The target was the PTS fructose transporter subunit IIB from Eubacteriales.

Target sequence: MKKIRILSVCGSGTISSAMISQKLAEALRAEGYEMDAVEVNNGQIQNALAAAKYDCICYASPVHGDFDIPCINAIGLLTGMDEEGVIEAVLEVAKSLQ

Starting nanobody, numbered sequentially along its chain: QVQLVESGGSLVQPGGSLRLSCAASGRTKSIQIMGWFRQAPGKEREFVAAIRLLGGSTNYADSAKGRFTLSRDNTKNTVYLQMNSLKPDDTAVYYCAATKDLNSTTLAENYDYWGQGTQVTVSS

Folding the sequences together gives this model.
């Protein structure tokens, strides 16, 4: 099974992070990918990036700075207003790994 | 820090063609989408076209579909906007823009970096 490693950033509420992870994992599994996700708040981003490698950052609260891996604004998964756009972007990252 | 430099703006006759370029420099690894907006006098800046650098998918405003083609040069972090069948309504300052977010968007406020603009004039 192909893997994608996601740093999931939420500034509040572990329920919000869990909902994002569940929706992404379900969509990725349907396309043959296994998701490994680590959930952090905004203050933990740089330490997490230093400690492990990730394929993208999915965030529900604004992140600052320039990153060497793609960022994906995941608020559309929480609101339900653009779930397909978020999932499509994550799948694009997953496909690039092969 | 990313710098965007546009070129190629000119005066052309209706029905003519023009190719705009935008070169990105600096910390270009952070860029995920590059695109073009335009602003005519007295109007708000509007989306024209964007390309996702990962995978190369493109998105065009309705006013650009069928006439404009966005492409890129992977080796130089440069995007091109080929504009065909130009009309007086295409007269505007054209701005290159880029964002770190991979999500496609037509909203100017979602773009992190902007060029200084290049003037395109289509004379009637």
């Amino acid at each position: 099974m192909k893997k994608i490693r996601i740093l999931s950033v939420c500034g509040s509420g572990t329920i919000s992070s869990a909902m994002i992870s569940q929706k992404l994992a379900e969509a990725l599994r349907a396309e043959g990918y296994e998701m490994d996700a680590v959930e952090v708040n905004n203050g933990q981003i740089q330490n997490a990036l230093a400690a492990a490698k990730y394929d993208c950052i999915c965030y529900a609260s604004p992140v600052h700075g320039d990153f060497d891996i793609p960022c994906i604004n995941a608020i559309g998964l929480l609101t339900g207003m653009d779930e397909e756009g978020v999932i499509e972007a994550v799948l694009e990252v997953a496909k690039s790994l092969q | 820090q990313v710098q965007l430099v546009e070129s190629g703006g000119s005066l052309v006759q209706p029905g003519g063609s023009l190719r705009l370029s935008c070169a990105a420099s600096g910390r270009t690894k952070s860029i995920q989408i590059m695109g073009w907006f335009r602003q005519a006098p007295g109007k708000e800046r509007e989306f024209v076209a964007a390309i996702r650098l990962l995978g190369g998918s493109t998105n065009y405003a309705d006013s650009a579909k069928g006439r404009f083609t966005l492409s890129r040069d992977n080796t130089k972090n440069t995007v091109y906007l080929q504009m065909n069948s130009l009309k007086p309504d295409d007269t505007a300052v054209y701005y290159c823009a880029a964002t770190k977010d991979l999500n496609s968007t037509t909203l100017a406020e979602n773009y992190d970096y902007w060029g200084q603009g290049t003037q395109v004039t289509v004379s009637s």

All structures and outcomes below were predicted by computation, and none was checked by experiment.

The first mutant, D101T/Y113K, changed two residues in the binder's CDR3. Asp101 had hydrogen-bonded to and rested against target Tyr59, and Tyr113 had hydrogen-bonded to target Asp66. With these mutations, predicted binding fell far below that of the starting design, which remained the current lead. No reliable bound arrangement emerged, so the loss of either hydrogen bond could have contributed.

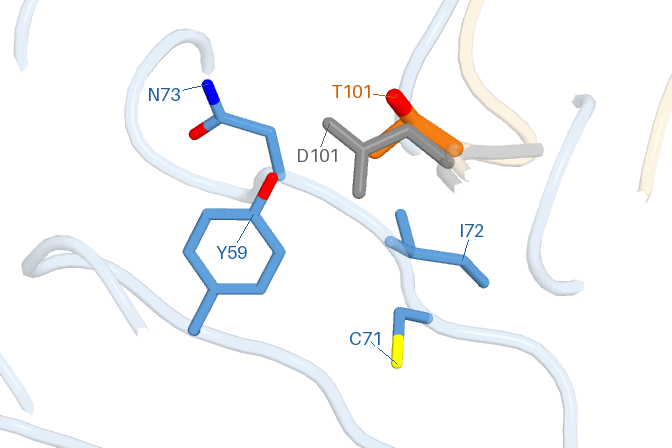
D101T is shown near target Tyr59, Cys71, Ile72 and Asn73, with the old side chain gray, the new one orange and target residues blue. In every panel, a dashed line is a polar contact in that particular model; the discussion ignores those that don't recur across predictions.

N103H/Y113R replaced binder Asn103, which lay against target Ile72 and Asn73 and hydrogen-bonded to the latter's backbone, along with Tyr113, the partner of target Asp66. In the current lead, the pair seemed highly unfavorable to modelled binding. The mutant could not be placed on the target with confidence. Perhaps the new side chains could not reproduce the old hydrogen-bond geometry.

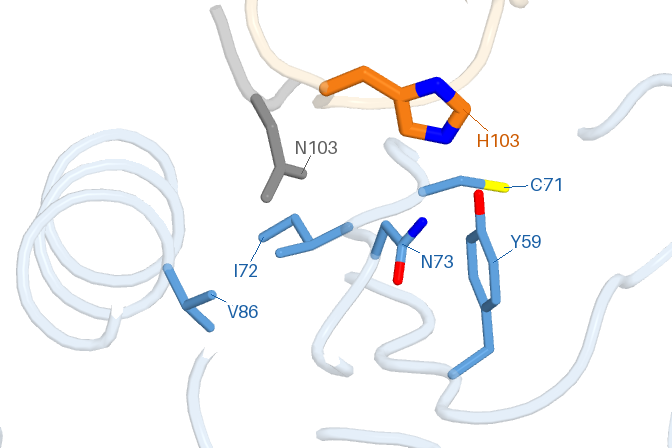
N103H is overlaid on the earlier design's pose, near target Cys71, Ile72 and Asn73.

S104R altered a CDR3 serine that had no persistent contact with the target. It left the binder's predicted hold tighter, and this mutant became the current lead. Arg104 made no persistent contact either, so direct contacts did not explain the gain. A longer-range attraction to acidic target residues such as Glu88 was one possibility.

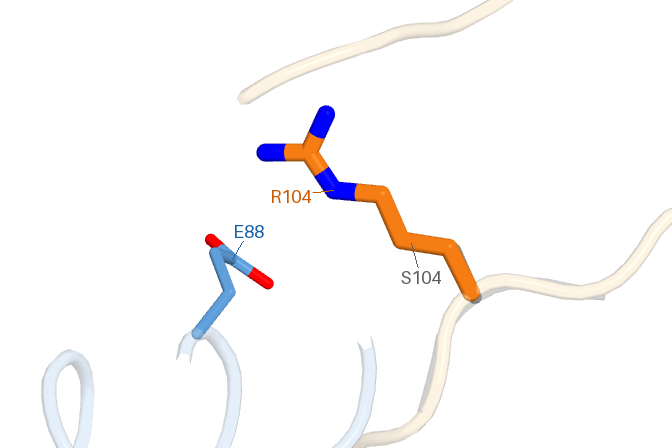
S104R is shown with target Glu88.

K29R/R52K exchanged two basic residues. Lys29 in CDR1 had leaned on target Asp68, while Arg52 in CDR2 had formed a salt bridge with target Glu88 and touched Glu92 on the same helix. Computed binding dropped sharply against the current lead, and no dependable complex was found. Both charges were conserved, which suggested that side-chain shape or reach mattered at one or both sites.

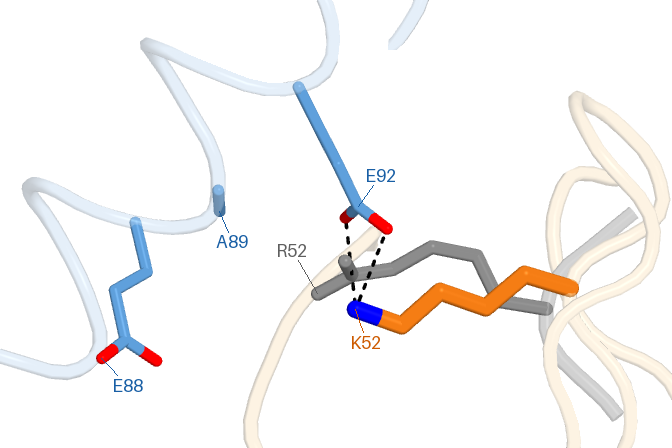
R52K is shown with target Glu88, Ala89 and Glu92.

L102T/Y113L replaced binder Leu102, whose backbone paired with target Cys71 and whose side chain sat against target Ile72 and Ala89, as well as the tyrosine bonded to target Asp66. The combination appeared very unfavorable to predicted binding relative to the current lead. Its placement was uncertain. Threonine offers less nonpolar surface than leucine, and leucine lacks tyrosine's hydroxyl, so either mutation could have been costly.

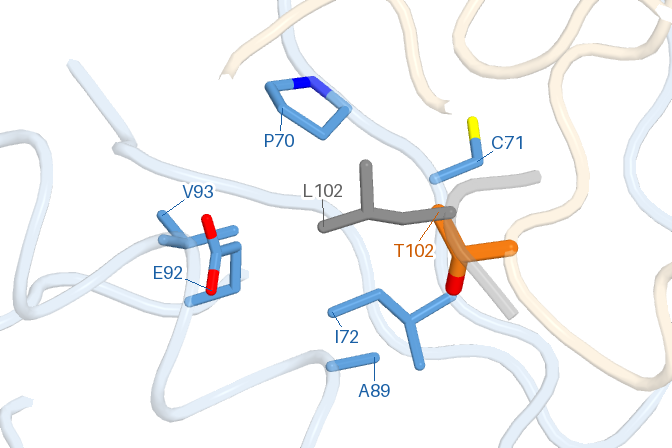
L102T is overlaid on the earlier design's pose, near target Pro70, Cys71, Ile72 and Ala89.

L54V shortened a CDR2 leucine that nestled against Glu92, Val93 and Ser96 on a target helix. The modelled hold became much looser than that of the current lead, with no trustworthy binding geometry. Valine is also hydrophobic but branches closer to the backbone, so the position probably needed leucine's reach or shape.

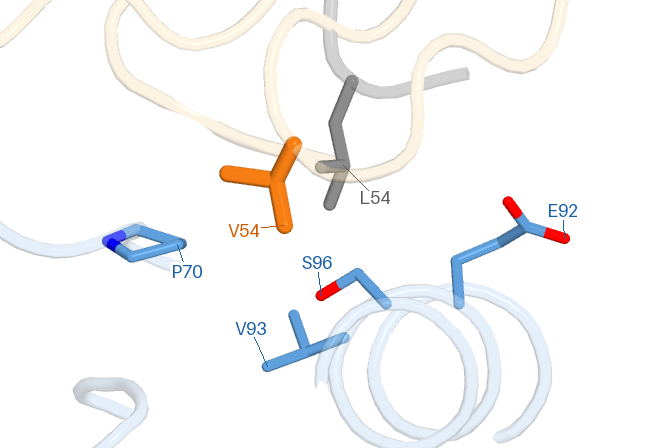
L54V is shown with target Pro70, Glu92, Val93 and Ser96.

K29S/R104S replaced the binder lysine lying against target Asp68 and returned Arg104, which had no stable partner, to serine. Predicted binding went far down from the current lead. Ser29 formed a hydrogen bond to target Asp68, while Ser104 made no lasting contact. These contacts did not account for the drop, although undoing the earlier gain at position 104 plausibly contributed.

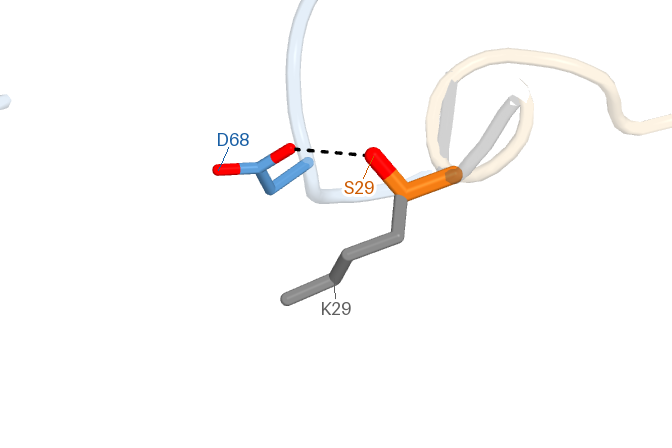
K29S is shown with target Asp68.

N103Q added one methylene to the binder side chain that touched target Ile72 and hydrogen-bonded to the backbone of target Asn73. Placed in the current lead, it seemed strongly unfavorable to computed binding. No convincing complex was obtained. Since the amide was retained, the likely problem was length: a hydrogen bond to a strand's backbone leaves little freedom to reposition the partner.

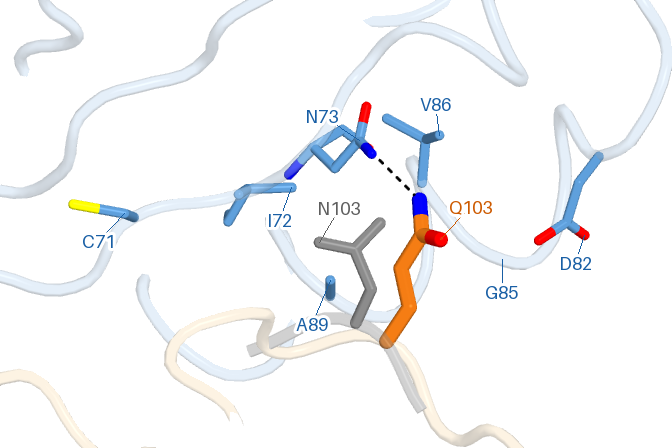
N103Q is shown with target residues including Cys71, Ile72, Asn73 and Val86.

R27H/Q32F changed CDR1, where Arg27 lay against target Asp66 and hydrogen-bonded to its backbone, and Gln32 touched target Pro70. The pair left the predicted hold looser than in the current lead. Phe32 spread across target Asp68, Ile69 and Pro70, but His27 only grazed Asp66. Binder Leu102 and Arg104 gained contacts with target Pro70 and Asn73, respectively, while binder Arg52 lost its salt bridge to Glu88. Losing Arg27 beside an acidic loop may have outweighed the added packing.

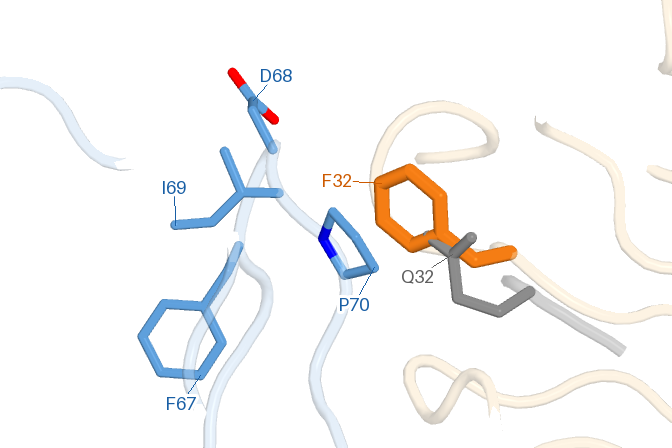
Q32F is shown with target Phe67, Asp68, Ile69 and Pro70.

Y113S changed only the binder tyrosine that hydrogen-bonded to target Asp66. Expected binding fell steeply compared with the current lead. Ser113 kept no regular contact with the target, presumably because its hydroxyl sat too close to the backbone to span the gap. This made the loss of Tyr113 a plausible contributor in the earlier double mutants too.

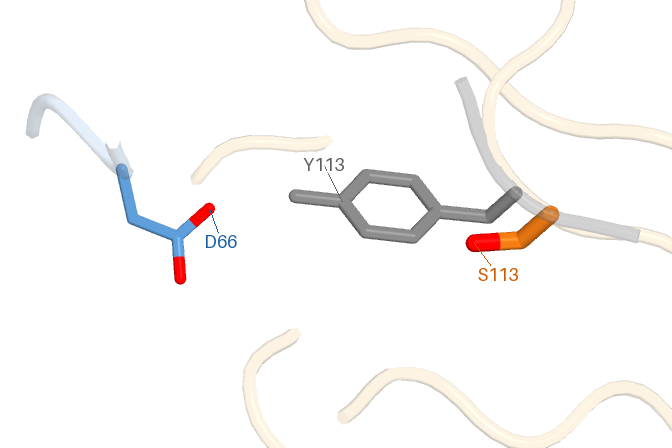
Y113S is shown with target Asp66.

R52F/K100V put hydrophobic residues in place of binder Arg52, which engaged target Glu88 and Glu92, and binder Lys100, which rested on target Cys71. In the current lead, this looked very unfavorable to predicted binding, and the bound orientation was unresolved. Phenylalanine cannot pair with a glutamate's charge and valine lacks lysine's reach, so either could have been responsible.

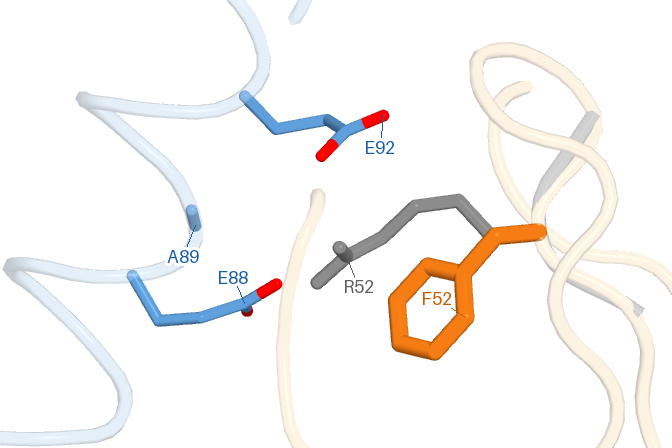
R52F is overlaid on the earlier design's pose, near target Glu88, Ala89 and Glu92.

Q32Y/R104F introduced aromatic rings at binder Gln32, which touched target Pro70, and Arg104, which had no consistent contact. The modelled hold stayed about as it was, and the current lead was kept. Tyr32 hydrogen-bonded to the backbone of target Asp68 and covered Ile69 and Pro70, whereas Phe104 found no stable partner. Binder Leu102 gained contact with target Pro70, and binder Leu54 lost contact with Glu92. A gain at one site may have offset a loss at the other, or both mutations may have been neutral.

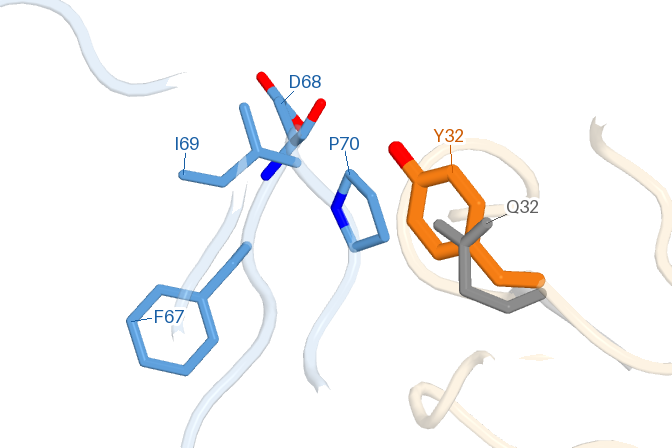
Q32Y is shown with target Phe67, Asp68, Ile69 and Pro70.

K29S/D101N neutralized binder Lys29, which lay against target Asp68, and binder Asp101, which touched and hydrogen-bonded to target Tyr59. Computed binding was far down on the current lead. The mutant had no reliable placement, so contacts offered no explanation, and the effects of the two mutations could not be separated.

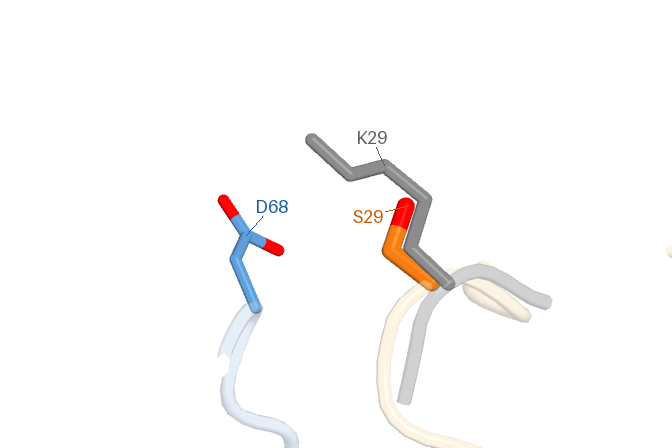
K29S is overlaid on the earlier design's pose, beside target Asp68.

Q32F/D101V placed nonpolar side chains at binder Gln32, next to target Pro70, and Asp101, the hydrogen-bond partner of target Tyr59. The pair seemed favorable to predicted binding, and it joined S104R in the current lead. Phe32 lay across target Asp68, Ile69 and Pro70, and Val101 still touched Tyr59 without the hydrogen bond. Binder Lys100, Leu102 and Arg104 gained contacts with target Phe67, Pro70 and Asn73, respectively. In CDR2, Arg52 lost its salt bridge to target Glu88, and Leu54 lost touch with target Glu92 and Val93.

Broader packing along the target's loop and strand probably outweighed these losses on the helix. The hydrogen bond at position 101 was evidently dispensable here, although neither mutation could be credited alone.

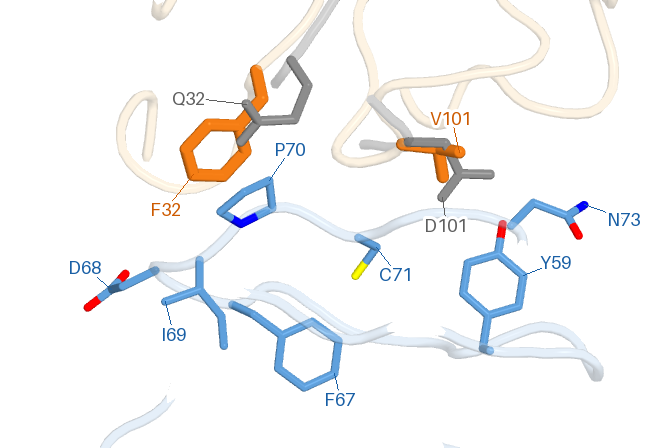
Q32F and D101V are shown with target residues including Tyr59, Phe67, Asp68, Ile69 and Pro70.

N110D added a negative charge at a CDR3 position with no sustained target contact. It left the expected hold looser than that of the current lead. Asp110 made no sustained contact either. Binder Leu54, Leu102 and Asn103 picked up contacts with target Val93, Ala89 and Ile72, respectively, and Leu102 lost target Pro70. These shifts gave no clear explanation, but repulsion from the acidic target surface may have played a part.

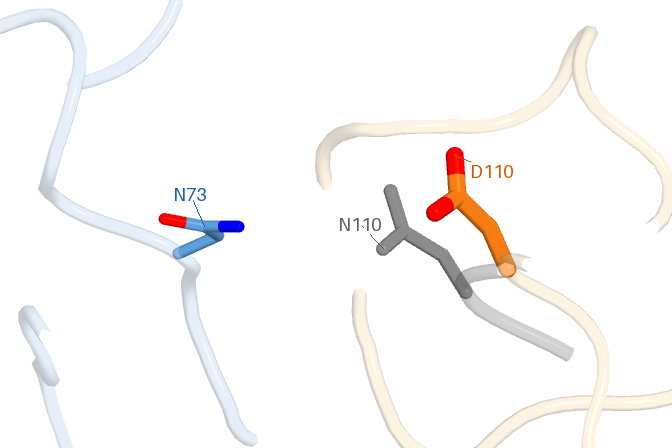
N110D is shown with target Asn73.

K29S/T99D replaced binder Lys29, which by now only brushed target Phe67 and Asp68, and Thr99, a CDR3 residue without a steady partner on the target. Predicted binding went up, and this mutant became the current lead. Ser29 hydrogen-bonded to target Asp68, while Asp99 made no lasting contact. Binder Arg52 regained its salt bridge to target Glu88, the backbone of binder Ser57 hydrogen-bonded to target Glu92, and binder Val101 reached target Cys71.

The Ser29 hydrogen bond may have helped, and Asp99 may have adjusted the CDR3 conformation. However, K29S had also appeared in two mutants predicted to bind far more weakly, so any benefit could not be separated from the accompanying mutations.

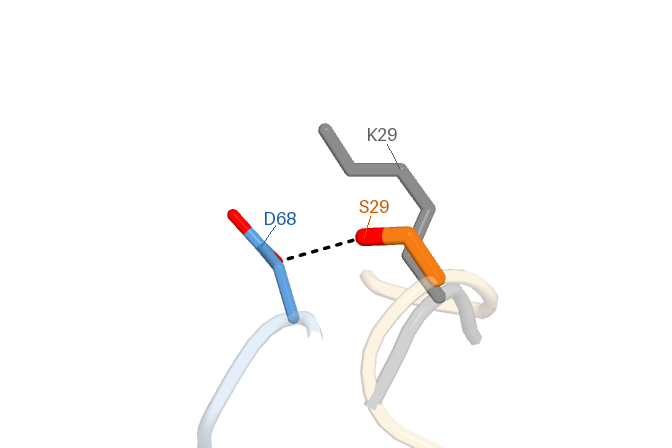
K29S is shown beside target Asp68.

The best design overall carried K29S/Q32F/T99D/D101V/S104R. It was predicted to bind far better than the starting nanobody, and its interface was modelled with confidence.

Final sequence: QVQLVESGGSLVQPGGSLRLSCAASGRTSSIFIMGWFRQAPGKEREFVAAIRLLGGSTNYADSAKGRFTLSRDNTKNTVYLQMNSLKPDDTAVYYCAADKVLNRTTLAENYDYWGQGTQVTVSS

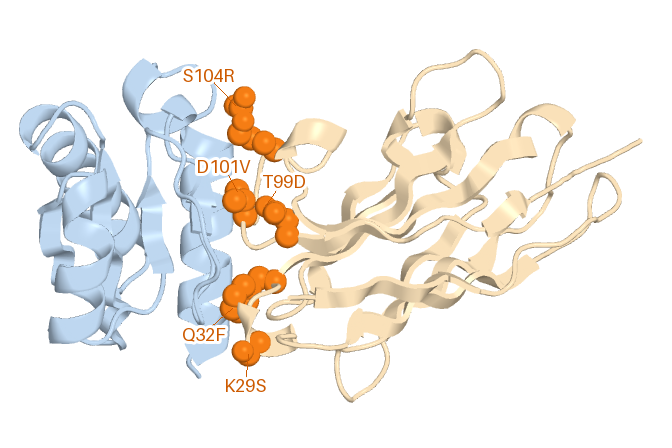
The whole final complex is shown with the target pale blue, the binder pale orange and the side chains that differ from the start as orange spheres.

Taken together, the predictions favored a binder whose CDR3 ran along the target strand from Cys71 to Asn73. Binder Lys100 and Leu102 paired with the backbone of target Cys71, and Lys100 also hydrogen-bonded to the backbones of target Val63 and Gly65. Nonpolar Val101 and Leu102 suited the target patch formed by Tyr59, Pro70, Cys71 and Ile72. The binder did best with the short amide of asparagine at 103, arginine rather than serine at 104, and a tyrosine at 113 long enough to reach target Asp66.

On one flank, the target loop from Asp66 to Pro70 was best matched by binder Arg27 and Ser29 at its acidic residues and an aromatic ring at position 32 over the proline, although these preferences came from double mutants. On the other, the models favored binder Arg52 facing target Glu88 and Glu92, supported by Ser57 and by Leu54, which ended up against target Pro70. The predictions argued against shortening binder residues 54 or 113, lengthening 103 or placing an acid at 110, and less directly against replacing Arg27, Arg52 or Leu102. Even conservative substitutions could be costly when they changed a side chain's reach.